Interviewer: What chemical problem does this site pose?

Designer: The target, a bacterial polymerase beta nucleotidyltransferase domain-containing protein, presents aspartates on and beside its strands, flanked by aromatic and aliphatic side chains. A binder must accommodate charge and grease side by side. Every structure and binding effect here is computed, not measured.

Interviewer: The target sequence is: MISDTEREAIIQCARKFGASRVYLFGSCTQKERGYHDIDIAVEGIPPHRFFKFYAEVMRQLNQPVDVIDLSEQNPLAQLVKERGIVIYG

The starting nanobody, numbered sequentially rather than by an antibody scheme, is: QVQLQESGGGLVQPGGSLRLSCAASGFTIGLLRMRWYRQAPGEEREFVAFILRLRGITNYADSVKGRFTISRDNGKNTLYLQMNSLKPEDTAVYFCVARAVFEPESWGQGTQVTVSS

Here is the predicted structure of the unmutated complex.
Amino acid sequence: MISDTEREAIIQCARKFGASRVYLFGSCTQKERGYHDIDIAVEGIPPHRFFKFYAEVMRQLNQPVDVIDLSEQNPLAQLVKERGIVIYG
Amino acid sequence: QVQLQESGGGLVQPGGSLRLSCAASGFTIGLLRMRWYRQAPGEEREFVAFILRLRGITNYADSVKGRFTISRDNGKNTLYLQMNSLKPEDTAVYFCVARAVFEPESWGQGTQVTVSS
Repeated sequence: MISDTEREAIIQCARKFGASRVYLFGSCTQKERGYHDIDIAVEGIPPHRFFKFYAEVMRQLNQPVDVIDLSEQNPLAQLVKERGIVIYG
Repeated sequence: QVQLQESGGGLVQPGGSLRLSCAASGFTIGLLRMRWYRQAPGEEREFVAFILRLRGITNYADSVKGRFTISRDNGKNTLYLQMNSLKPEDTAVYFCVARAVFEPESWGQGTQVTVSS
């Protein structure tokens, strides 16, 4: 589970970079491990801003974060949209 | 579930190089969240490096930046860790870790890296 502080930081980054939607997926939606893993997917960020968005999320969360860009053709897009948890948008 | 097998560990002198491999089966490697961790005896596991799904963007622990390079070969379904300028403090068992979307995390058995004179 992500903390309220982590959730707020992700939403703040999403708003700053113009994301239309953010999904949470992976182990941070469950209590399966003691490790704090954060996996998110984003829509609506222009491709040229994606690296900056990723870098800012990593900086604020101070840990490895997996970010999937759903704004392009992405083989994982259907699955993430179907089973992920919307946290913004 | 994805299966992982590490190889390439061994004994090397300080300043030397090793290349670790992690062969994946059961899932396409480019769609996996893949990371390297390491564990020295009596210590907790330490993050080393990861490579982003699909995009190939990489990230490293500060202790290995500039010395280690993570990469993957989709044709061989294999993750790599190139380790250069090795130091005694890099001595550890190195683990490849992978996770398919919405699946449990999978760990390899580990491969020992020993850096000593």

How do they meet?

Designer: In the model, binder R33, R35 and R53 form salt bridges among target D37, D39 and D66. CDR2 lies against target F50, F51, Y54 and M58, while CDR3's V101 and F102 cover a hydrophobic patch around target F25 and L79.

Interviewer: The first round swaps one binder arginine in each CDR. Would you expect R33→K, R53→P and R99→I to loosen the hold?

Designer: Yes, the predicted hold is far looser, with no reliable pose. R33 bridged target D37 and D39, R53 bridged D66, and R99 only grazed the surface. Proline removes a charge and constrains the backbone, but three simultaneous swaps leave the blame unassigned.

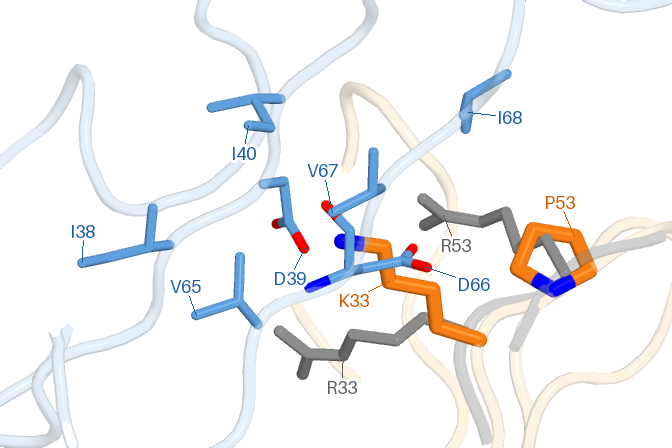
R33→K and R53→P, laid onto the earlier design's pose near target D39, D66 and I68, with old side chains gray, new ones orange and target residues blue. Here and below, any dashes link polar atoms that lie close in one sampled model; the description keeps to bonds found in a majority of the models.

Interviewer: Does R99→K in CDR3 weaken or strengthen the grip?

Designer: Neither, the predicted grip is essentially unchanged. Arginine brushed target G26, S27, D37 and D39, and lysine brushes just the aspartates. Binder F102 loses target V80, but exchanging these peripheral cations seems to matter little. We keep the starting design.

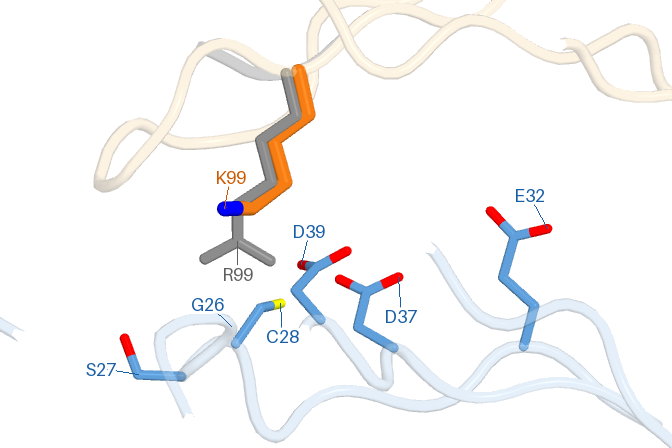
R99→K near target G26, S27, D37 and D39.

Interviewer: Would R35→F in CDR1 improve on the incumbent?

Designer: No, it is a predicted setback. Arginine formed a salt bridge with target D37, which a phenyl ring cannot do. The variant has no dependable pose, so the lost charge pair is an inferred cause.

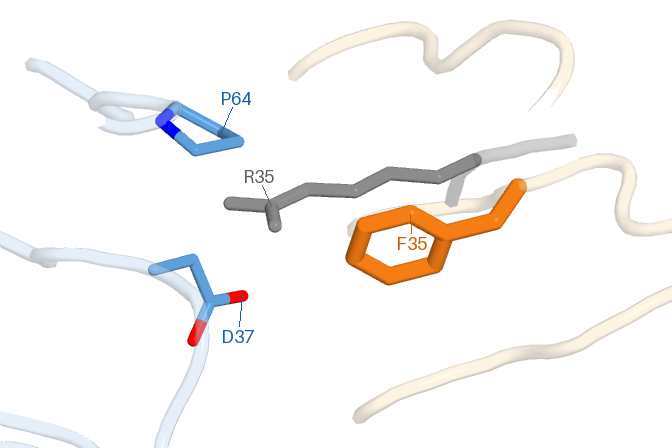
R35→F beside target D37 and P64.

Interviewer: How do you rate R53→Q in CDR2?

Designer: Very harmful, by prediction. R53 paired with target D66 and lay against I68. Glutamine is polar but shorter and neutral, and no convincing pose emerges. This single swap suggests that polarity alone cannot replace the arginine.

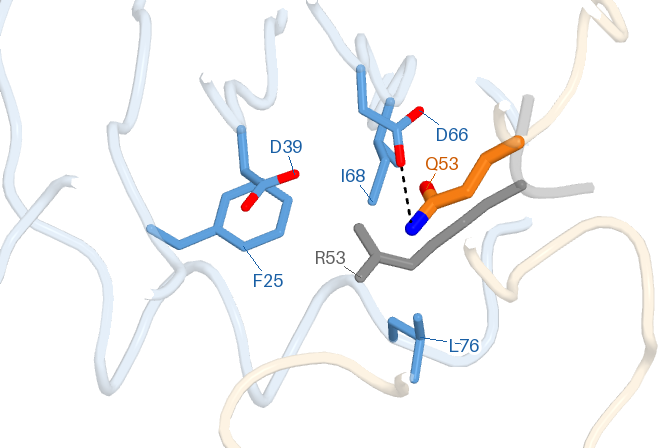
R53→Q near target D39, D66 and I68.

Interviewer: Your verdict on R99→T with V101→F, both in CDR3?

Designer: A predicted hindrance, with the pose uncertain. R99 made only glancing contact, whereas V101 nestled against target F25, L76 and L79. A rigid ring may fit poorly there, though its effect cannot be separated from the threonine's.

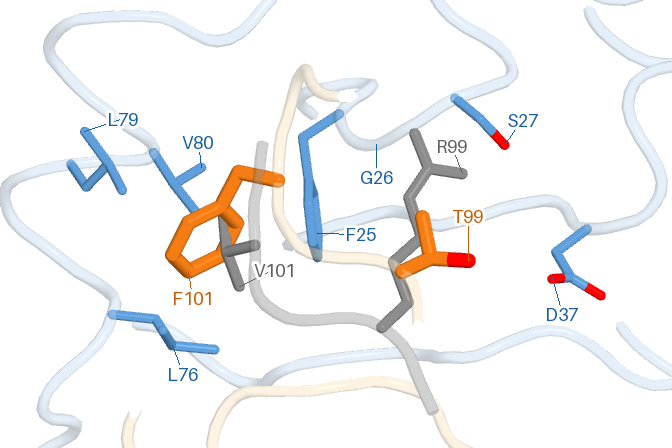
V101→F and R99→T near target F25, S27, D37, L76 and L79.

Interviewer: Should I expect E105→L in CDR3 to leave binding intact?

Designer: Yes, about intact in the prediction. Glutamate bridged target R33 but sat near the like-charged D37, so attraction and repulsion may leave together. Leucine skims target E32, Y35 and D37, and binder R35 picks up target P64. The incumbent stays.

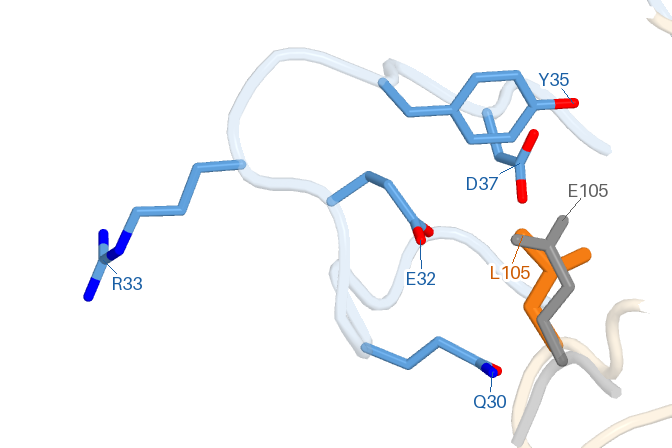
E105→L near target E32, R33, Y35 and D37.

Interviewer: Would you expect L52→S with R55→T, in CDR2, to loosen the hold?

Designer: No, the predicted hold tightens, and this becomes the incumbent. Leucine pressed on target F50, Y54 and D66, while serine scarcely reaches the last two. Threonine trades arginine's contacts with target F50 and D69 for F51. Binder F50 leaves target Y54 and M58, but binder R53 gains a salt bridge to target D39 and a backbone hydrogen bond to D66. Together, the smaller residues may let the loop settle closer to the aspartates.

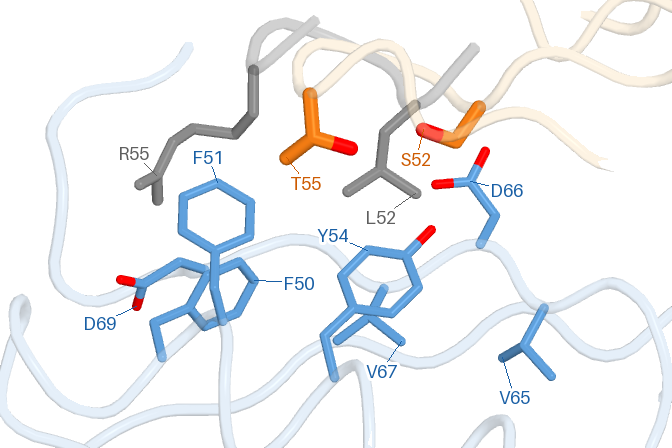
R55→T and L52→S near target F50, F51, Y54, D66 and D69.

Interviewer: Does R53→Y weaken or strengthen that grip?

Designer: It weakens the modelled grip and leaves no trustworthy pose. Arginine now bridges both target D39 and D66. Tyrosine, like glutamine, can hydrogen-bond but lacks the positive charge those carboxylates seem to need.

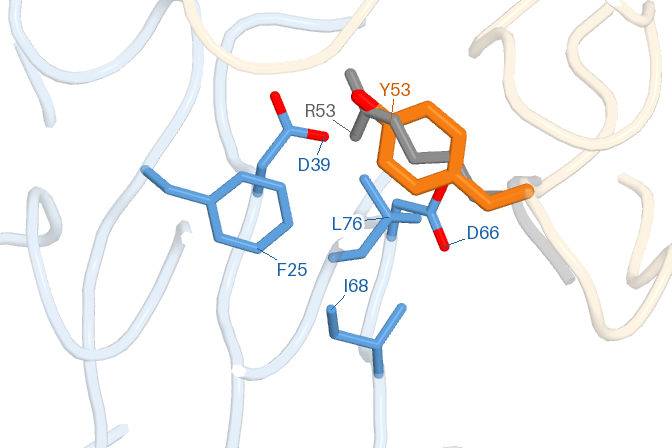
R53→Y near target D39, D66 and I68.

Interviewer: Would R33→I in CDR1, with F50→L and S52→Q in CDR2, be an improvement?

Designer: No, a large predicted setback, and the pose is unresolved. Isoleucine cannot keep binder R33's bridges to target D37 and D39. Leucine replaces a ring resting on target P64 and V65, and glutamine adds bulk near Y54 and D66. Any of them could contribute.

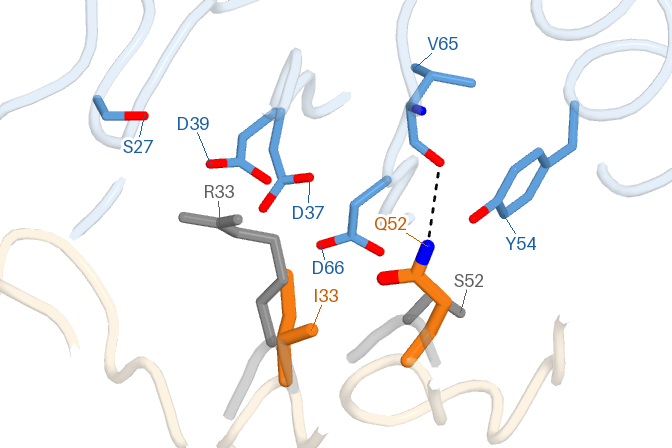
R33→I and S52→Q near target D37, D39, Y54 and D66.

Interviewer: Rate S52→A and T55→S in CDR2, with A100→G in CDR3.

Designer: Most likely neutral, the prediction says, so none is kept. Binder position 52 still grazes target Y54 and D66, and position 100 has no lasting contact either way. Serine loosens threonine's packing on target F51, while binder R53 gains target I68. Opposing effects could be hidden here.

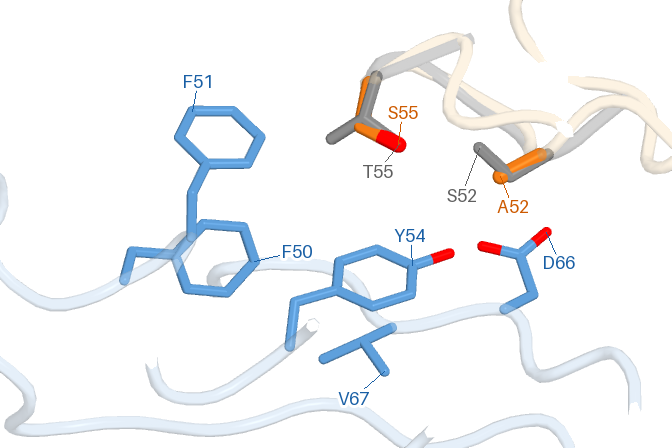
T55→S and S52→A near target F51, Y54 and D66.

Interviewer: And S52→A alone: help, hindrance or neither?

Designer: A predicted help, and the new incumbent. Both residues only brush target Y54 and D66, so the contacts don't explain it. Perhaps dropping a poorly satisfied hydroxyl eases burial. The previous round's other swaps apparently offset this gain.

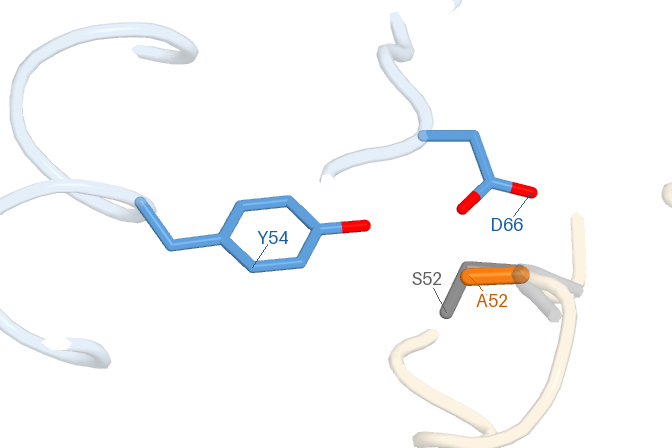
S52→A beside target Y54 and D66.

Interviewer: Do R33→K in CDR1 and P104→T in CDR3 change binding?

Designer: Yes, for the worse in the model. Lysine keeps both bridges to target D37 and D39 but loses the packing on D37, and binder L54 loses target P75. Neither residue at 104 holds a contact, although proline may help shape the loop. The two effects are not separable.

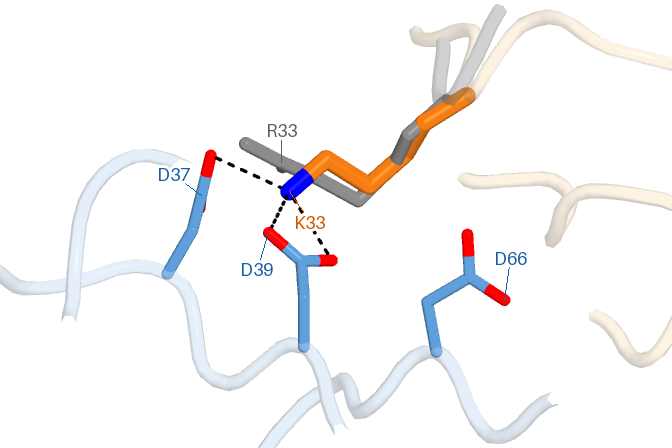
R33→K near target D37, D39 and D66.

Interviewer: Would you expect A52→P in CDR2 with E105→G in CDR3 to loosen the hold?

Designer: Yes, it is predicted to loosen. Proline packs on target D66, which alanine only grazed, and glycine removes a charge near target E32 and D37. Binder I57 gains target A55 while binder F102 loses target V80. The contacts offer no clear explanation, but both swaps alter backbone flexibility.

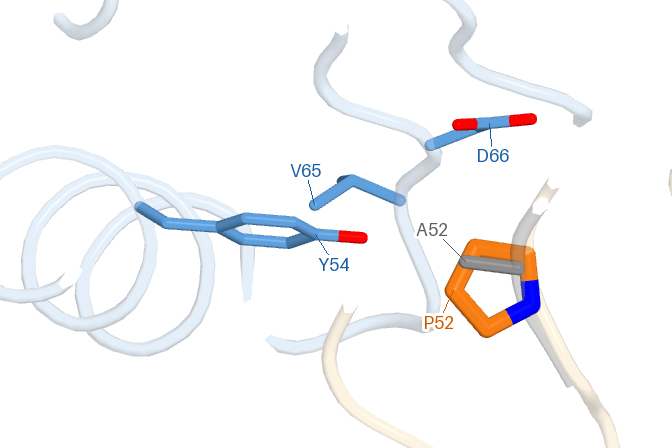
A52→P near target Y54, V65 and D66.

Interviewer: What do L54→I, T55→I and N59→D, all in CDR2, do to the grip?

Designer: They weaken it, as computed. Leucine lay on target I68, N74 and P75, whereas isoleucine only skims N74 and L76. Binder position 55 shifts from target F51 to F50 and Y54, and position 59 from target P64 to M58. Lost packing or a carboxylate beside methionine could each be costly.

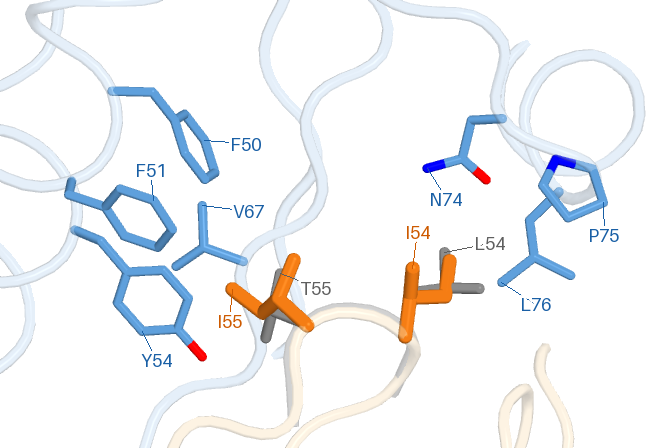
T55→I and L54→I near target F50, F51, Y54, N74, P75 and L76.

Interviewer: Would F50→L by itself improve on the incumbent?

Designer: No, a predicted setback. The binder's ring spanned target P64, V65 and D66, and leucine reaches only P64. Binder N59 loses that proline too. A broad, flat side chain seems better at covering this stretch.

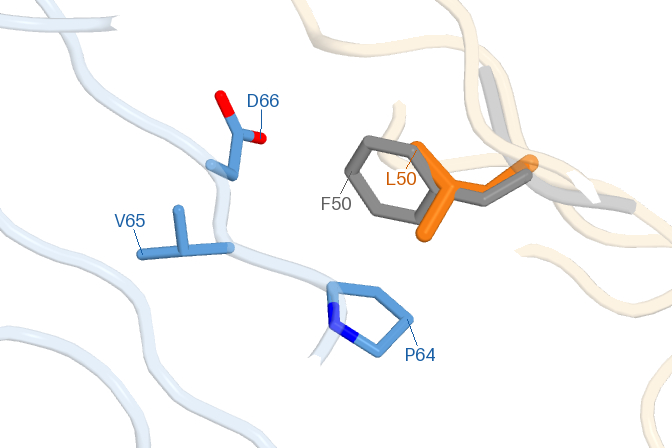
F50→L against target P64, V65 and D66.

Interviewer: Rate A52→L with I57→V, in CDR2.

Designer: Strongly harmful, according to the prediction. Leucine fills in against target Y54, D66 and V67, while valine keeps F51 and Y54 but loses isoleucine's reach to M58. Binder F50 regains target Y54 and M58, but binder R53 loses its bridge to target D39 and its backbone bond to D66. That reverses changes seen when leucine left, suggesting that bulk at 52 displaces the loop, though valine may share the blame.

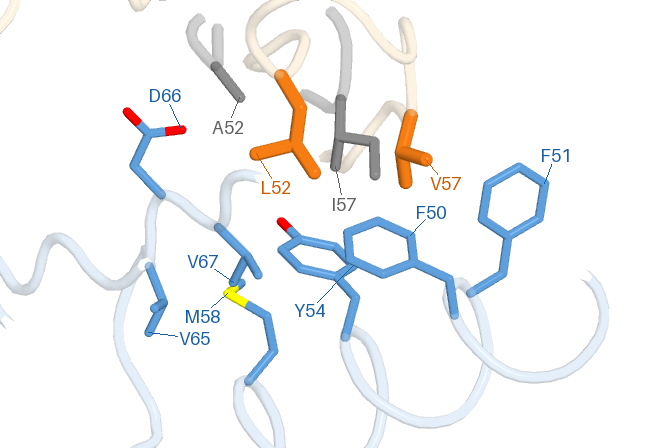
I57→V and A52→L near target F51, Y54, M58, D66 and V67.

Interviewer: Your verdict on N59→F in CDR2?

Designer: A help in the model, and it is carried forward. Asparagine touched only target P64, but phenylalanine spreads across Y35, N62, Q63 and P64, plausibly burying more loop surface. Binder A52 now packs on target D66, and framework E43 and E46 engage target R33, the former through a salt bridge.

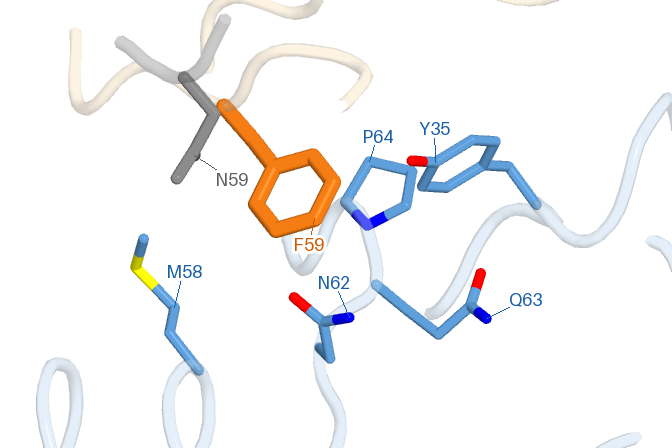
N59→F among target Y35, N62, Q63 and P64.

Interviewer: Should I expect R99→E in CDR3 to leave binding intact?

Designer: No, predicted binding worsens. Arginine had no persistent contact. Glutamate hydrogen-bonds to target S27 and its backbone, but sits near the negative D39. Binder L54 gains target I68, while binder F59 loses target Y35 and the new framework contacts with target R33 vanish. Those costs apparently outweigh the hydrogen bonds.

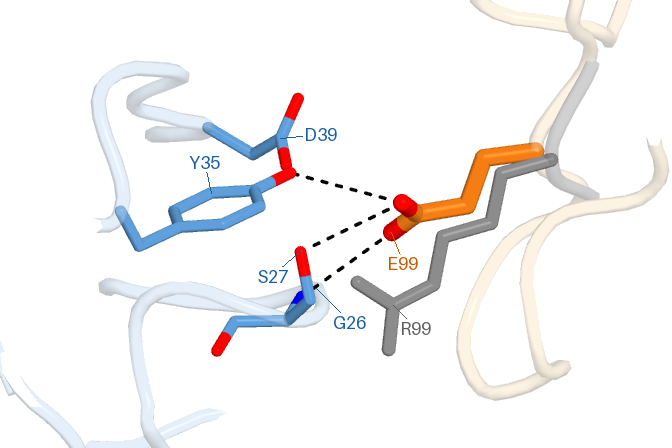
R99→E near target G26, S27 and D39.

Interviewer: Would you expect R33→K, R99→E and V101→L together to loosen the hold?

Designer: No, the predicted hold tightens, making this the incumbent. Lysine keeps the bridges to target D37 and D39 and adds packing on D39 and D66. Glutamate again bonds to target S27, despite nearby D37 and D39. Leucine extends valine's hydrophobic contacts to target V80. Binder R53 loses its backbone bond to target D66, and binder E105 no longer sits near target D37. Leucine is a tempting explanation, since the other swaps appeared in losing variants, but it is never tested alone and the three may cooperate.

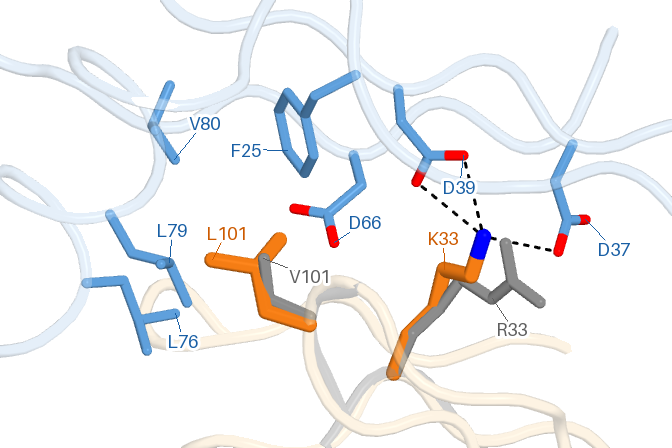
R33→K and V101→L near target F25, D37, D39, D66, L76, L79 and V80.

Interviewer: Which design is best overall?

Designer: That one, predicted to bind far better than the start, with a confidently modelled interface. It carries R33→K, L52→A, R55→T, N59→F, R99→E and V101→L: QVQLQESGGGLVQPGGSLRLSCAASGFTIGLLKMRWYRQAPGEEREFVAFIARLTGITFYADSVKGRFTISRDNGKNTLYLQMNSLKPEDTAVYFCVAEALFEPESWGQGTQVTVSS

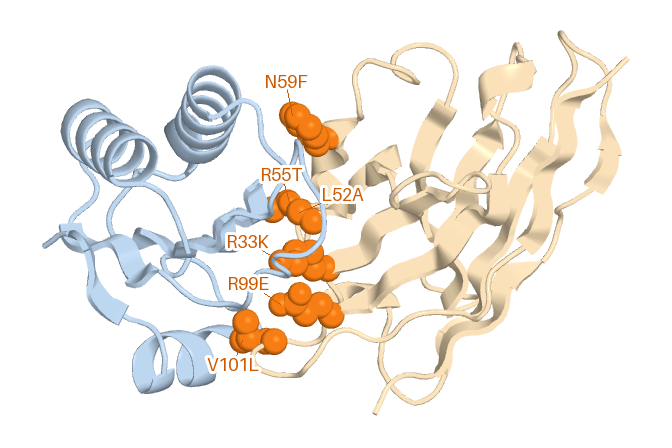
The whole final complex, with the target pale blue, the binder pale orange and side chains that differ from the start as orange spheres.

Interviewer: So what does this target want from a binder?

Designer: The predictions favor cations facing target D37, D39 and D66: arginine at binder 35 and 53, and arginine or, in the final combination, lysine at 33. They favor phenylalanine at binder 50 and 59 around target P64, with small alanine at 52. The best design also sets T55 and I57 against the helix bearing target F51 and Y54, and L101 and F102 on the patch of target F25, L79 and V80, although those choices are not tested singly.

They argue against neutralizing binder 35 or 53, shrinking the ring at 50, or adding glutamate at 99 on its own. Bulk at 52 also looks risky, because extra contact there may cost the neighboring arginine its place among the aspartates.